Interviewer: What is the target, and where is its site?

Designer: It is the cyclin-dependent kinases regulatory subunit of Bicyclus anynana, and the site spans helices and loops. Every structure and outcome here is computed, and none rests on a binding measurement.

Interviewer: The target sequence is: MASDITHSYTYEDNEYKYMHVSVSLSLRRKIPKDRLMTETEWRFLGVMLPAGWEHYMIHRPEPHILLFRCKKNK

The starting antibody Fv is: VH: EVKLVESGGGLVQPGGSLKLSCATSGFTFSSSHMYWVRQNSEKRLEWVAFITFDGELQFYADIVKGRFTISRDNAKNTLYLQMSRLKSEDTAMYYCTRGRRLYSASGGKVDAIDDWGQGTLVTVSA VL: DIQMTQTTSSLSASLGDRVTISCRASQDIYNNLNWYQQKPDGTVKLLIFYASNLHSGVPSRFSGSGSGTDYSLTISNLEQEDIATYFCQQDFQAPLTFGGGTKLEIL

Computed backbone of the complex, before any changes:
């Protein structure tokens, strides 16, 4: 299950840090179909990010790629 | 003002079934993730199941997968746990619990289990 | 799975004392650590969330500290109502897991 979650590079703009998290086929049915995941949901899925990160956008072409961001301090 | 009231516990034979209910009031049920947590006779707490606020997703502890089903009726503000093929190790006090988004002193958002009911006792005995 | 260990299962103290209850995780949980109080009547309340944040309505004599794998709950100026069992719990990853509890008794 740890190998079922892959974290991408981090990139950022003036306001946020961003990351992509890819999940395996076996986990795809545990992704809500038409809404963003809450923190509890992606923690139960197995995504291991610090507090403050959020699932912020659904990537329709590849829905197994989860798009996360975290507000930068200041 | 938040109330979580479990019911449906009782004495059952191994292999038997029970359905637990949790009636809720004092908060917006349809906006809260819900959990079942159990406490055995040795006082160990164990997470059993989790259901998302809208009921779309369910997650289970490995030891109950395939035997227990968590569900919710948002129109009735009620959480359920259907238990089947019960074993002696399922004997416990079962708690209905409510997830909440809380804010840390630094302003970050975190989810946590907040409110707990009084529990309902399930005893599985030959 | 992340195992949570509270090595002290029972603790006795006097009114007015300061007590510290320890909790260790089997791996880093990045402050995703909550503390719960279970009274003798079975009532369970959240005391501390995210390692060190005092939950609303909880007396300020409770505090949480720690990081990484090692966490502590401190109760200063112990009162009679603090007779309870205290559990740590991690919510960094599923399955959610609890420590074995530390029962606090007042002498």
């Amino acid at each position: 299950m740890a190998s079922d979650i892959t974290h991408s590079y981090t990139y950022e703009d003036n306001e946020y840090k961003y990351m992509h998290v890819s999940v395996s086929l076996s986990l795809r049915r545990k992704i809500p179909k038409d809404r963003l995941m809450t923190e509890t949901e992606w923690r139960f899925l197995g995504v291991m990010l610090p507090a403050g990160w959020e699932h912020y956008m659904i990537h329709r072409p590849e829905p197994h790629i989860l798009l996360f961001r975290c507000k930068k301090n200041k | 003002e938040v109330k979580l009231v479990e019911s449906g516990g009782g004495l059952v034979q191994p292999g038997g079934s029970l359905k637990l209910s949790c009636a809720t009031s004092g908060f917006t049920f349809s906006s809260s993730h819900m959990y079942w947590v159990r406490q055995n006779s040795e006082k160990r707490l164990e997470w059993v199941a989790f259901i998302t606020f809208d009921g779309e997703l369910q997650f289970y502890a490995d030891i109950v997968k395939g035997r227990f089903t968590i569900s919710r009726d948002n129109a009735k503000n009620t959480l359920y746990l259907q238990m089947s093929r019960l074993k002696s190790e399922d004997t416990a006090m079962y708690y209905c619990t409510r997830g909440r988004r809380l804010y840390s002193a630094s302003g970050g958002k975190v989810d946590a289990i907040d409110d707990w009911g009084q529990g309902t006792l399930v005893t599985v005995s030959a | 799975d992340i195992q949570m260990t509270q090595t002290t299962s029972s603790l006795s103290a006097s009114l007015g004392d300061r007590v510290t209850i320890s909790c260790r995780a089997s791996q880093d949980i990045y402050n995703n650590l909550n503390w719960y109080q279970q009274k003798p009547d079975g009532t369970v309340k959240l005391l501390i969330f995210y390692a060190s944040n005092l939950h609303s309505g909880v007396p300020s004599r409770f505090s949480g500290s720690g990081s990484g794998t090692d966490y502590s709950l401190t109760i200063s100026n112990l009162e009679q109502e603090d007779i309870a069992t205290y559990f740590c719990q991690q919510d960094f990853q599923a399955p959610l897991t609890f420590g074995g509890g530390t029962k606090l008794e007042i002498l």

How do we follow the edits?

Designer: H: and L: mark the heavy and light chains, each numbered sequentially, and unprefixed residues belong to the target. Each round is compared with the reference, the best design so far.

Interviewer: We begin with glutamate in place of H:Phe50, which rests against Thr40 and Phe44. What happens?

Designer: Predicted binding is greatly reduced, and no reliable binding arrangement emerges. Burying a charge beside Phe44 is probably costly.

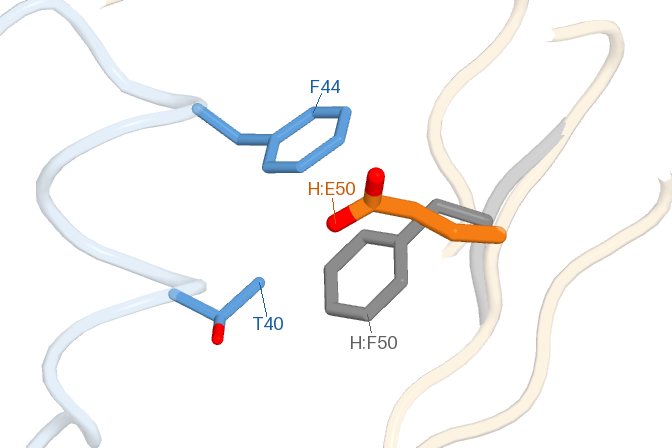
Glutamate in place of H:Phe50, overlaid on the earlier pose near Thr40 and Phe44, with the old side chain gray, the new orange and target residues blue. Throughout, dashed lines are the polar contacts of just the one model drawn; only those that persist from model to model count as bonds in the text.

Interviewer: What about glutamine in place of H:Leu57, which touches Lys30 and Pro32, with isoleucine in place of H:Phe59, which touches Lys30 and Phe44?

Designer: The pair is predicted to be strongly deleterious. The antibody again cannot be placed confidently, perhaps because it loses nonpolar surface, though either edit could be responsible.

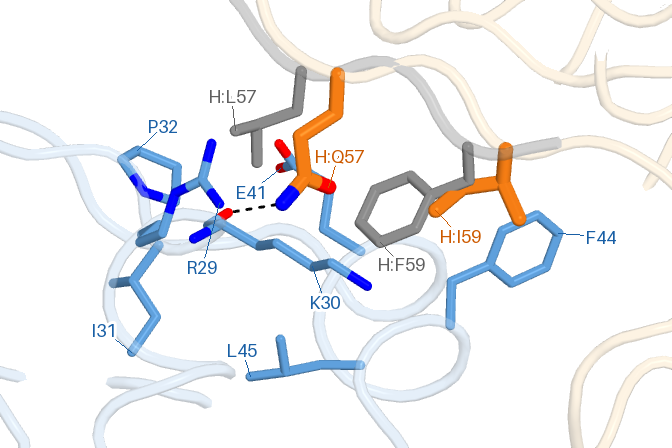
Glutamine in place of H:Leu57 and isoleucine in place of H:Phe59, near Lys30, Pro32 and Phe44.

Interviewer: Next come phenylalanine in place of H:Glu56 and threonine in place of H:Ser104. The glutamate touches Pro32, hydrogen-bonds to the Lys33 backbone and forms a salt bridge with Arg35; the serine has no lasting contact.

Designer: Predicted binding is improved, and both edits enter the reference. H:Phe56 lies against Lys30, Ile31 and Pro32, while H:Thr104 stays unengaged. H:Leu57 trades Pro32 for Glu41, and H:Gln58 loses its backbone bond to Lys30. Nonpolar packing plausibly outweighs the lost polar bonds, but neither edit is isolated.

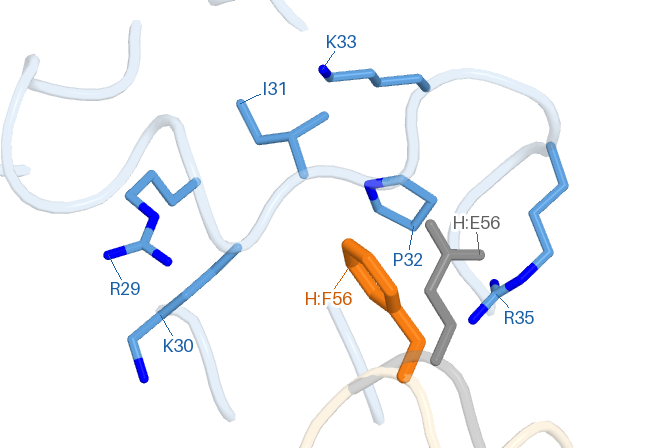
Phenylalanine in place of H:Glu56, near Lys30, Ile31, Pro32 and Arg35.

Interviewer: And tyrosine in place of H:Phe53, which leans on Arg35, with asparagine in place of H:Phe59, now against Phe44?

Designer: That underperforms in silico. Both keep their partners and add hydrogen bonds, to Arg35 and the Phe44 backbone respectively, while H:Leu57 leaves Glu41. The bonds may not repay losing the H:Phe59 ring.

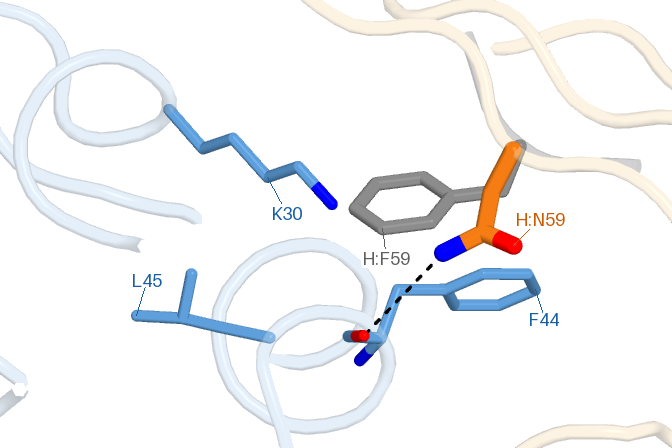
Asparagine in place of H:Phe59, near Lys30, Phe44 and Leu45.

Interviewer: How about methionine in place of H:Phe53, beside Arg35, plus glutamate in place of H:Lys109, which grazes Glu39 and Gly52?

Designer: The predicted effect is negative. Methionine only brushes Thr38, and glutamate finds no stable partner. Lost packing against Arg35 is one possible cause.

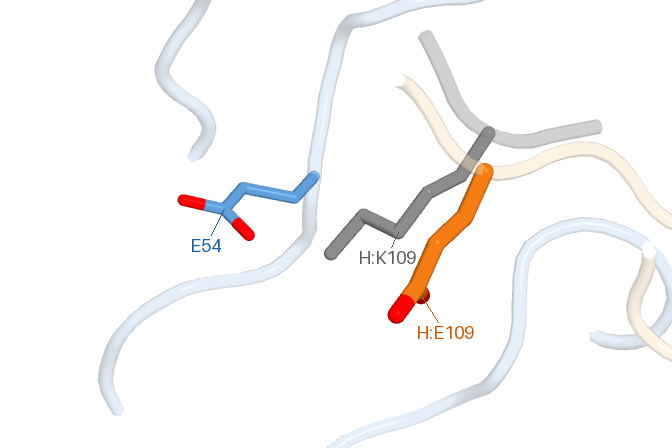
Glutamate in place of H:Lys109, near Glu54.

Interviewer: Suppose only that Arg35 partner changes, with isoleucine in place of H:Phe53?

Designer: Predicted binding is sharply reduced. Isoleucine makes no persistent contact, suggesting that arginine's flat, charged group wants an aromatic face and that hydrophobicity alone is insufficient.

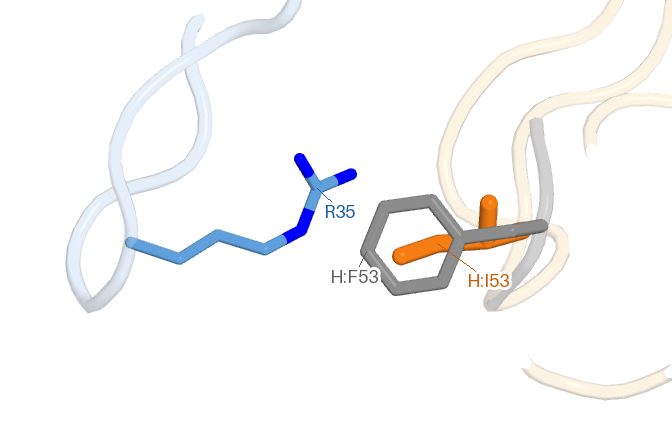
Isoleucine in place of H:Phe53, near Arg35.

Interviewer: And at the same contact, tyrosine in place of H:Phe53 by itself?

Designer: It is predicted to be neutral, so the reference keeps phenylalanine. The ring still meets Arg35, and its added hydrogen bond brings no evident gain. This points to H:Asn59 as the liability in the earlier pair.

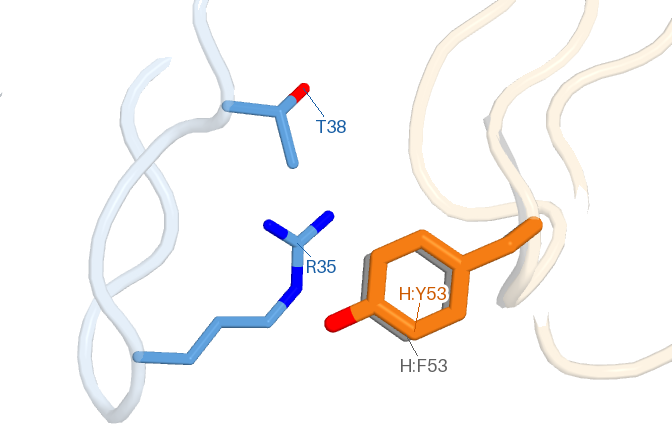
Tyrosine in place of H:Phe53, near Arg35 and Thr38.

Interviewer: What of glycine in place of H:Asp111? The aspartate nestles against Thr40, hydrogen-bonding to its side chain and backbone, and its own backbone bonds to the similarly charged Glu39.

Designer: The edit is predicted to be deleterious. Of those contacts, only the bond to Glu39 survives. Holding Thr40 apparently matters more than relieving charge repulsion.

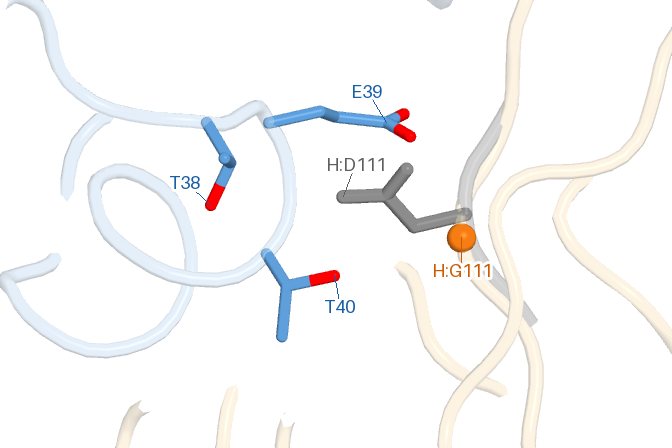
Glycine in place of H:Asp111, near Thr38, Glu39 and Thr40.

Interviewer: This round puts isoleucine in place of H:Gly108, which has no regular target partner.

Designer: It outperforms the reference in silico and is carried forward. Isoleucine reaches Ala51, probably adding a small hydrophobic patch to the interface.

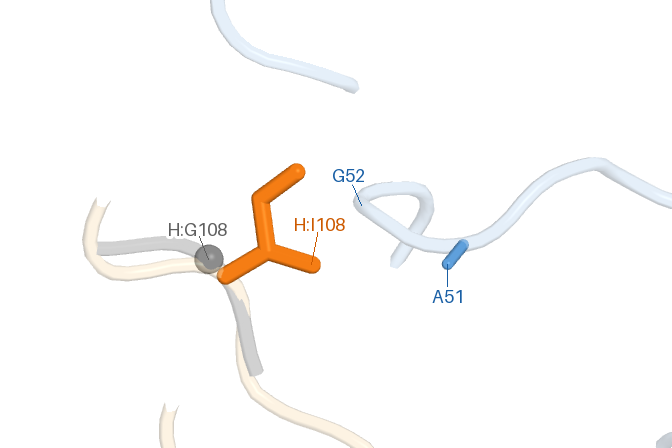
Isoleucine in place of H:Gly108, near Ala51 and Gly52.

Interviewer: Now take serine in place of H:Phe56, which covers Lys30, Ile31 and Pro32, with leucine in place of L:Ala94, which touches Phe44.

Designer: The predicted effect is strongly negative. Serine bonds to Arg35 but abandons that patch. Leucine still touches Phe44, yet H:Trp47 loses Phe44 and L:Phe92 loses its backbone bond to Arg43. Lost packing and crowding may both contribute.

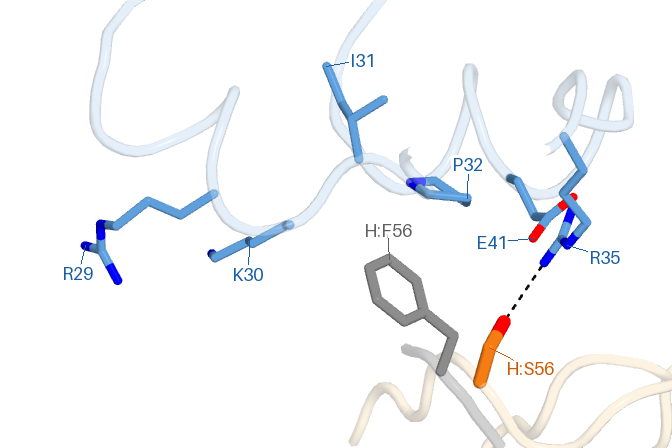
Serine in place of H:Phe56, near Lys30, Ile31, Pro32 and Arg35.

Interviewer: What about tyrosine in place of H:Asp54, salt-bridged to Arg35, with glutamate in place of L:Tyr50, which rests on Ala51?

Designer: That underperforms badly in silico. Tyrosine contacts Arg35 and bonds to Glu41, but the salt bridge disappears, glutamate scarcely reaches Ala51, and H:Phe56 leaves Ile31 and Pro32. Any of these losses could matter.

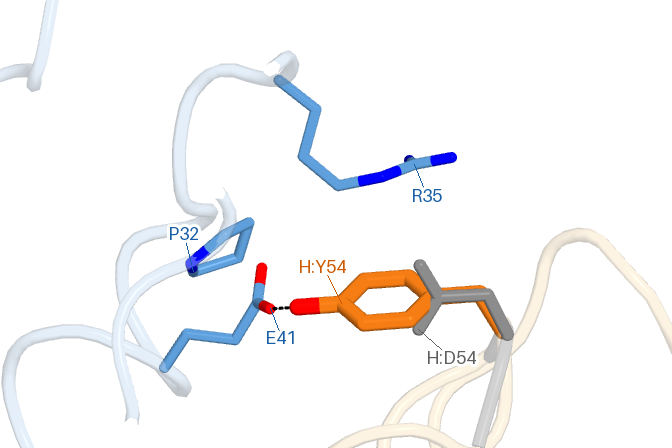
Tyrosine in place of H:Asp54, near Pro32, Arg35 and Glu41.

Interviewer: Tyrosine in place of H:Phe53, the ring against Arg35, returns with H:Ile108 present. How does it fare?

Designer: Predicted binding is essentially unchanged, and the reference stands. The same hydrogen bond forms, perhaps merely replacing one with water.

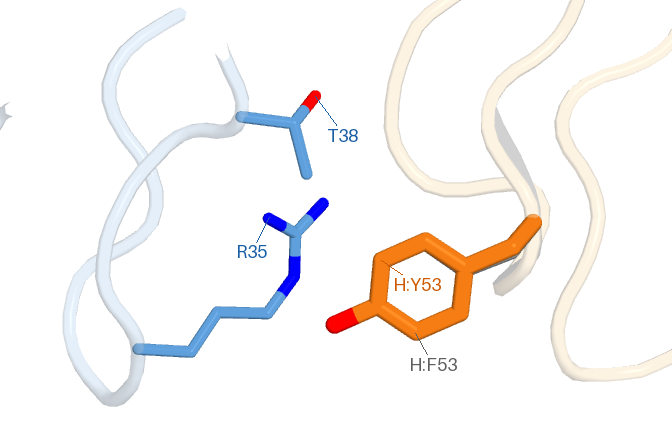
Tyrosine in place of H:Phe53, beside Arg35 and Thr38.

Interviewer: Then tryptophan in place of H:Phe50, against Thr40 and Phe44, with glutamate in place of H:Phe59, also against Phe44?

Designer: Predicted binding is reduced. Both retain those contacts, tryptophan adds Glu41 as H:Leu57 loses it, and glutamate forms a salt bridge with Lys30. The contacts do not readily explain the decline.

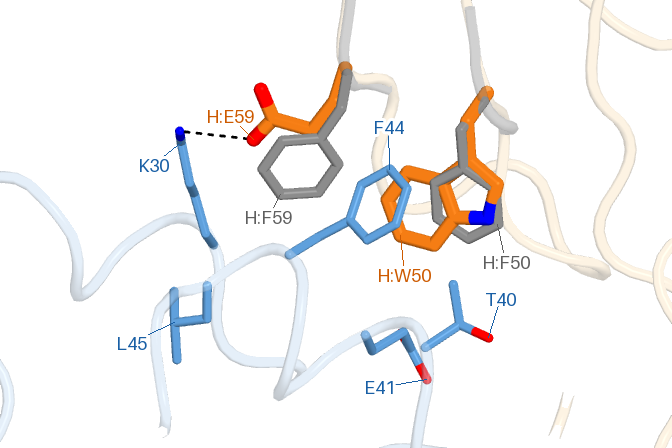
Tryptophan in place of H:Phe50 and glutamate in place of H:Phe59, near Lys30, Thr40, Glu41 and Phe44.

Interviewer: And glutamate in place of H:Gln58, currently without a lasting contact?

Designer: It is predicted to be neutral and is not kept. Glutamate is equally unengaged, which is likely why.

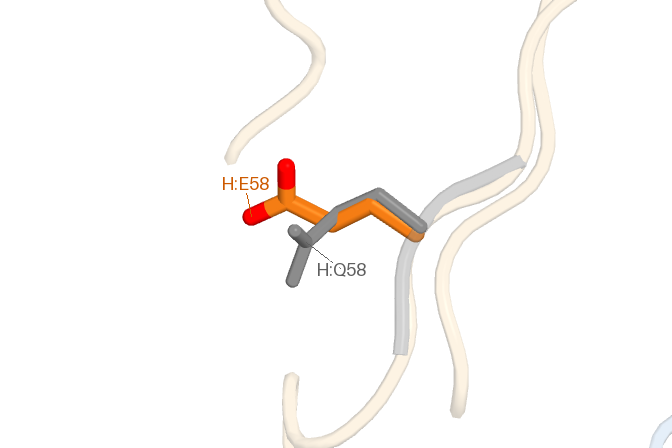
Glutamate in place of H:Gln58, with no target residue near enough to draw.

Interviewer: Consider serine in place of H:Thr52, which touches Glu41, with glycine in place of L:Ala94, which touches Phe44.

Designer: The pair is predicted to be beneficial and joins the reference. Serine keeps Glu41, while glycine only skims Arg43 and Phe44. H:Phe50 gains Glu41 and H:Phe59 regains Lys30, although H:Asp54 nears the like charge of Glu41. Smaller residues may let their neighbors settle closer, but neither edit can be credited alone.

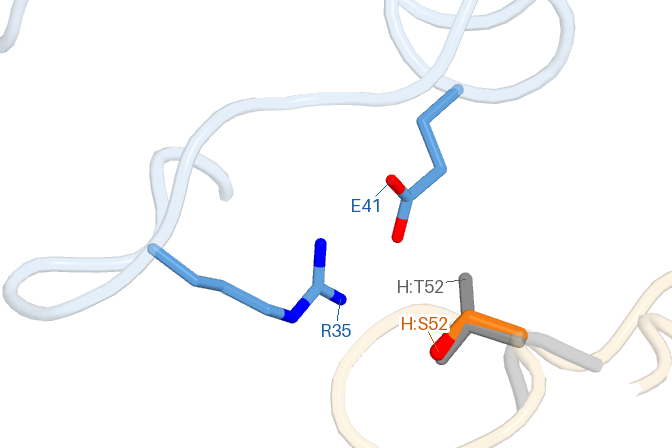
Serine in place of H:Thr52, near Arg35 and Glu41.

Interviewer: What of glutamate in place of H:Tyr35, against Phe44, with serine in place of H:Asp54, which pairs with Arg35 near Glu41?

Designer: The predicted effect is large and negative. Glutamate hardly meets Phe44, and serine hardly meets Arg35. Losing aromatic packing, the salt bridge or both probably accounts for it.

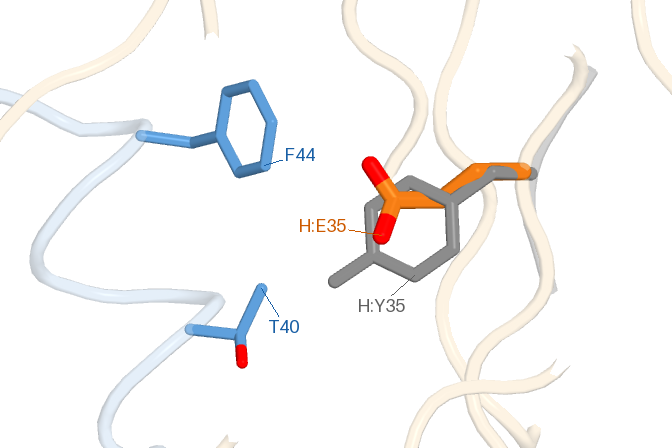
Glutamate in place of H:Tyr35, near Thr40 and Phe44.

Interviewer: Which design is best overall?

Designer: The one carrying H:Ser52, H:Phe56, H:Thr104, H:Ile108 and L:Gly94. It far outperforms the start in silico, with a confidently predicted interface.

Its sequence is: VH: EVKLVESGGGLVQPGGSLKLSCATSGFTFSSSHMYWVRQNSEKRLEWVAFISFDGFLQFYADIVKGRFTISRDNAKNTLYLQMSRLKSEDTAMYYCTRGRRLYTASGIKVDAIDDWGQGTLVTVSA VL: DIQMTQTTSSLSASLGDRVTISCRASQDIYNNLNWYQQKPDGTVKLLIFYASNLHSGVPSRFSGSGSGTDYSLTISNLEQEDIATYFCQQDFQGPLTFGGGTKLEIL

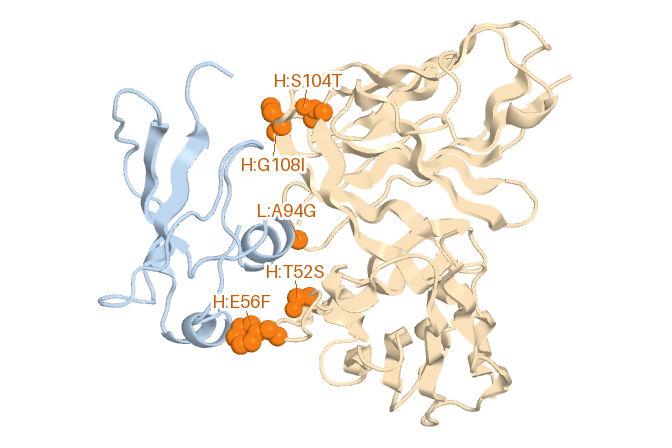
The whole final complex, with the target pale blue, the binder pale orange and side chains that differ from the start as orange spheres.

Interviewer: So what does this target want from a binder?

Designer: The predictions favor an aromatic, nonpolar enclosure for Phe44, built from H:Tyr35, H:Trp47, H:Phe50, H:Phe59 and L:Leu96. At Arg35 they favor phenylalanine or tyrosine at H:53, probably supported by the H:Asp54 salt bridge, and at Thr40 the hydrogen bonds of H:Asp111. They also favor hydrophobic reach from H:108 to Ala51 and, on evidence from paired edits, a ring at H:56 and small residues at H:52 and L:94. They argue against charged or small polar replacements for the rings around Phe44, a nonaromatic residue at H:53, and giving up packing for an extra hydrogen bond.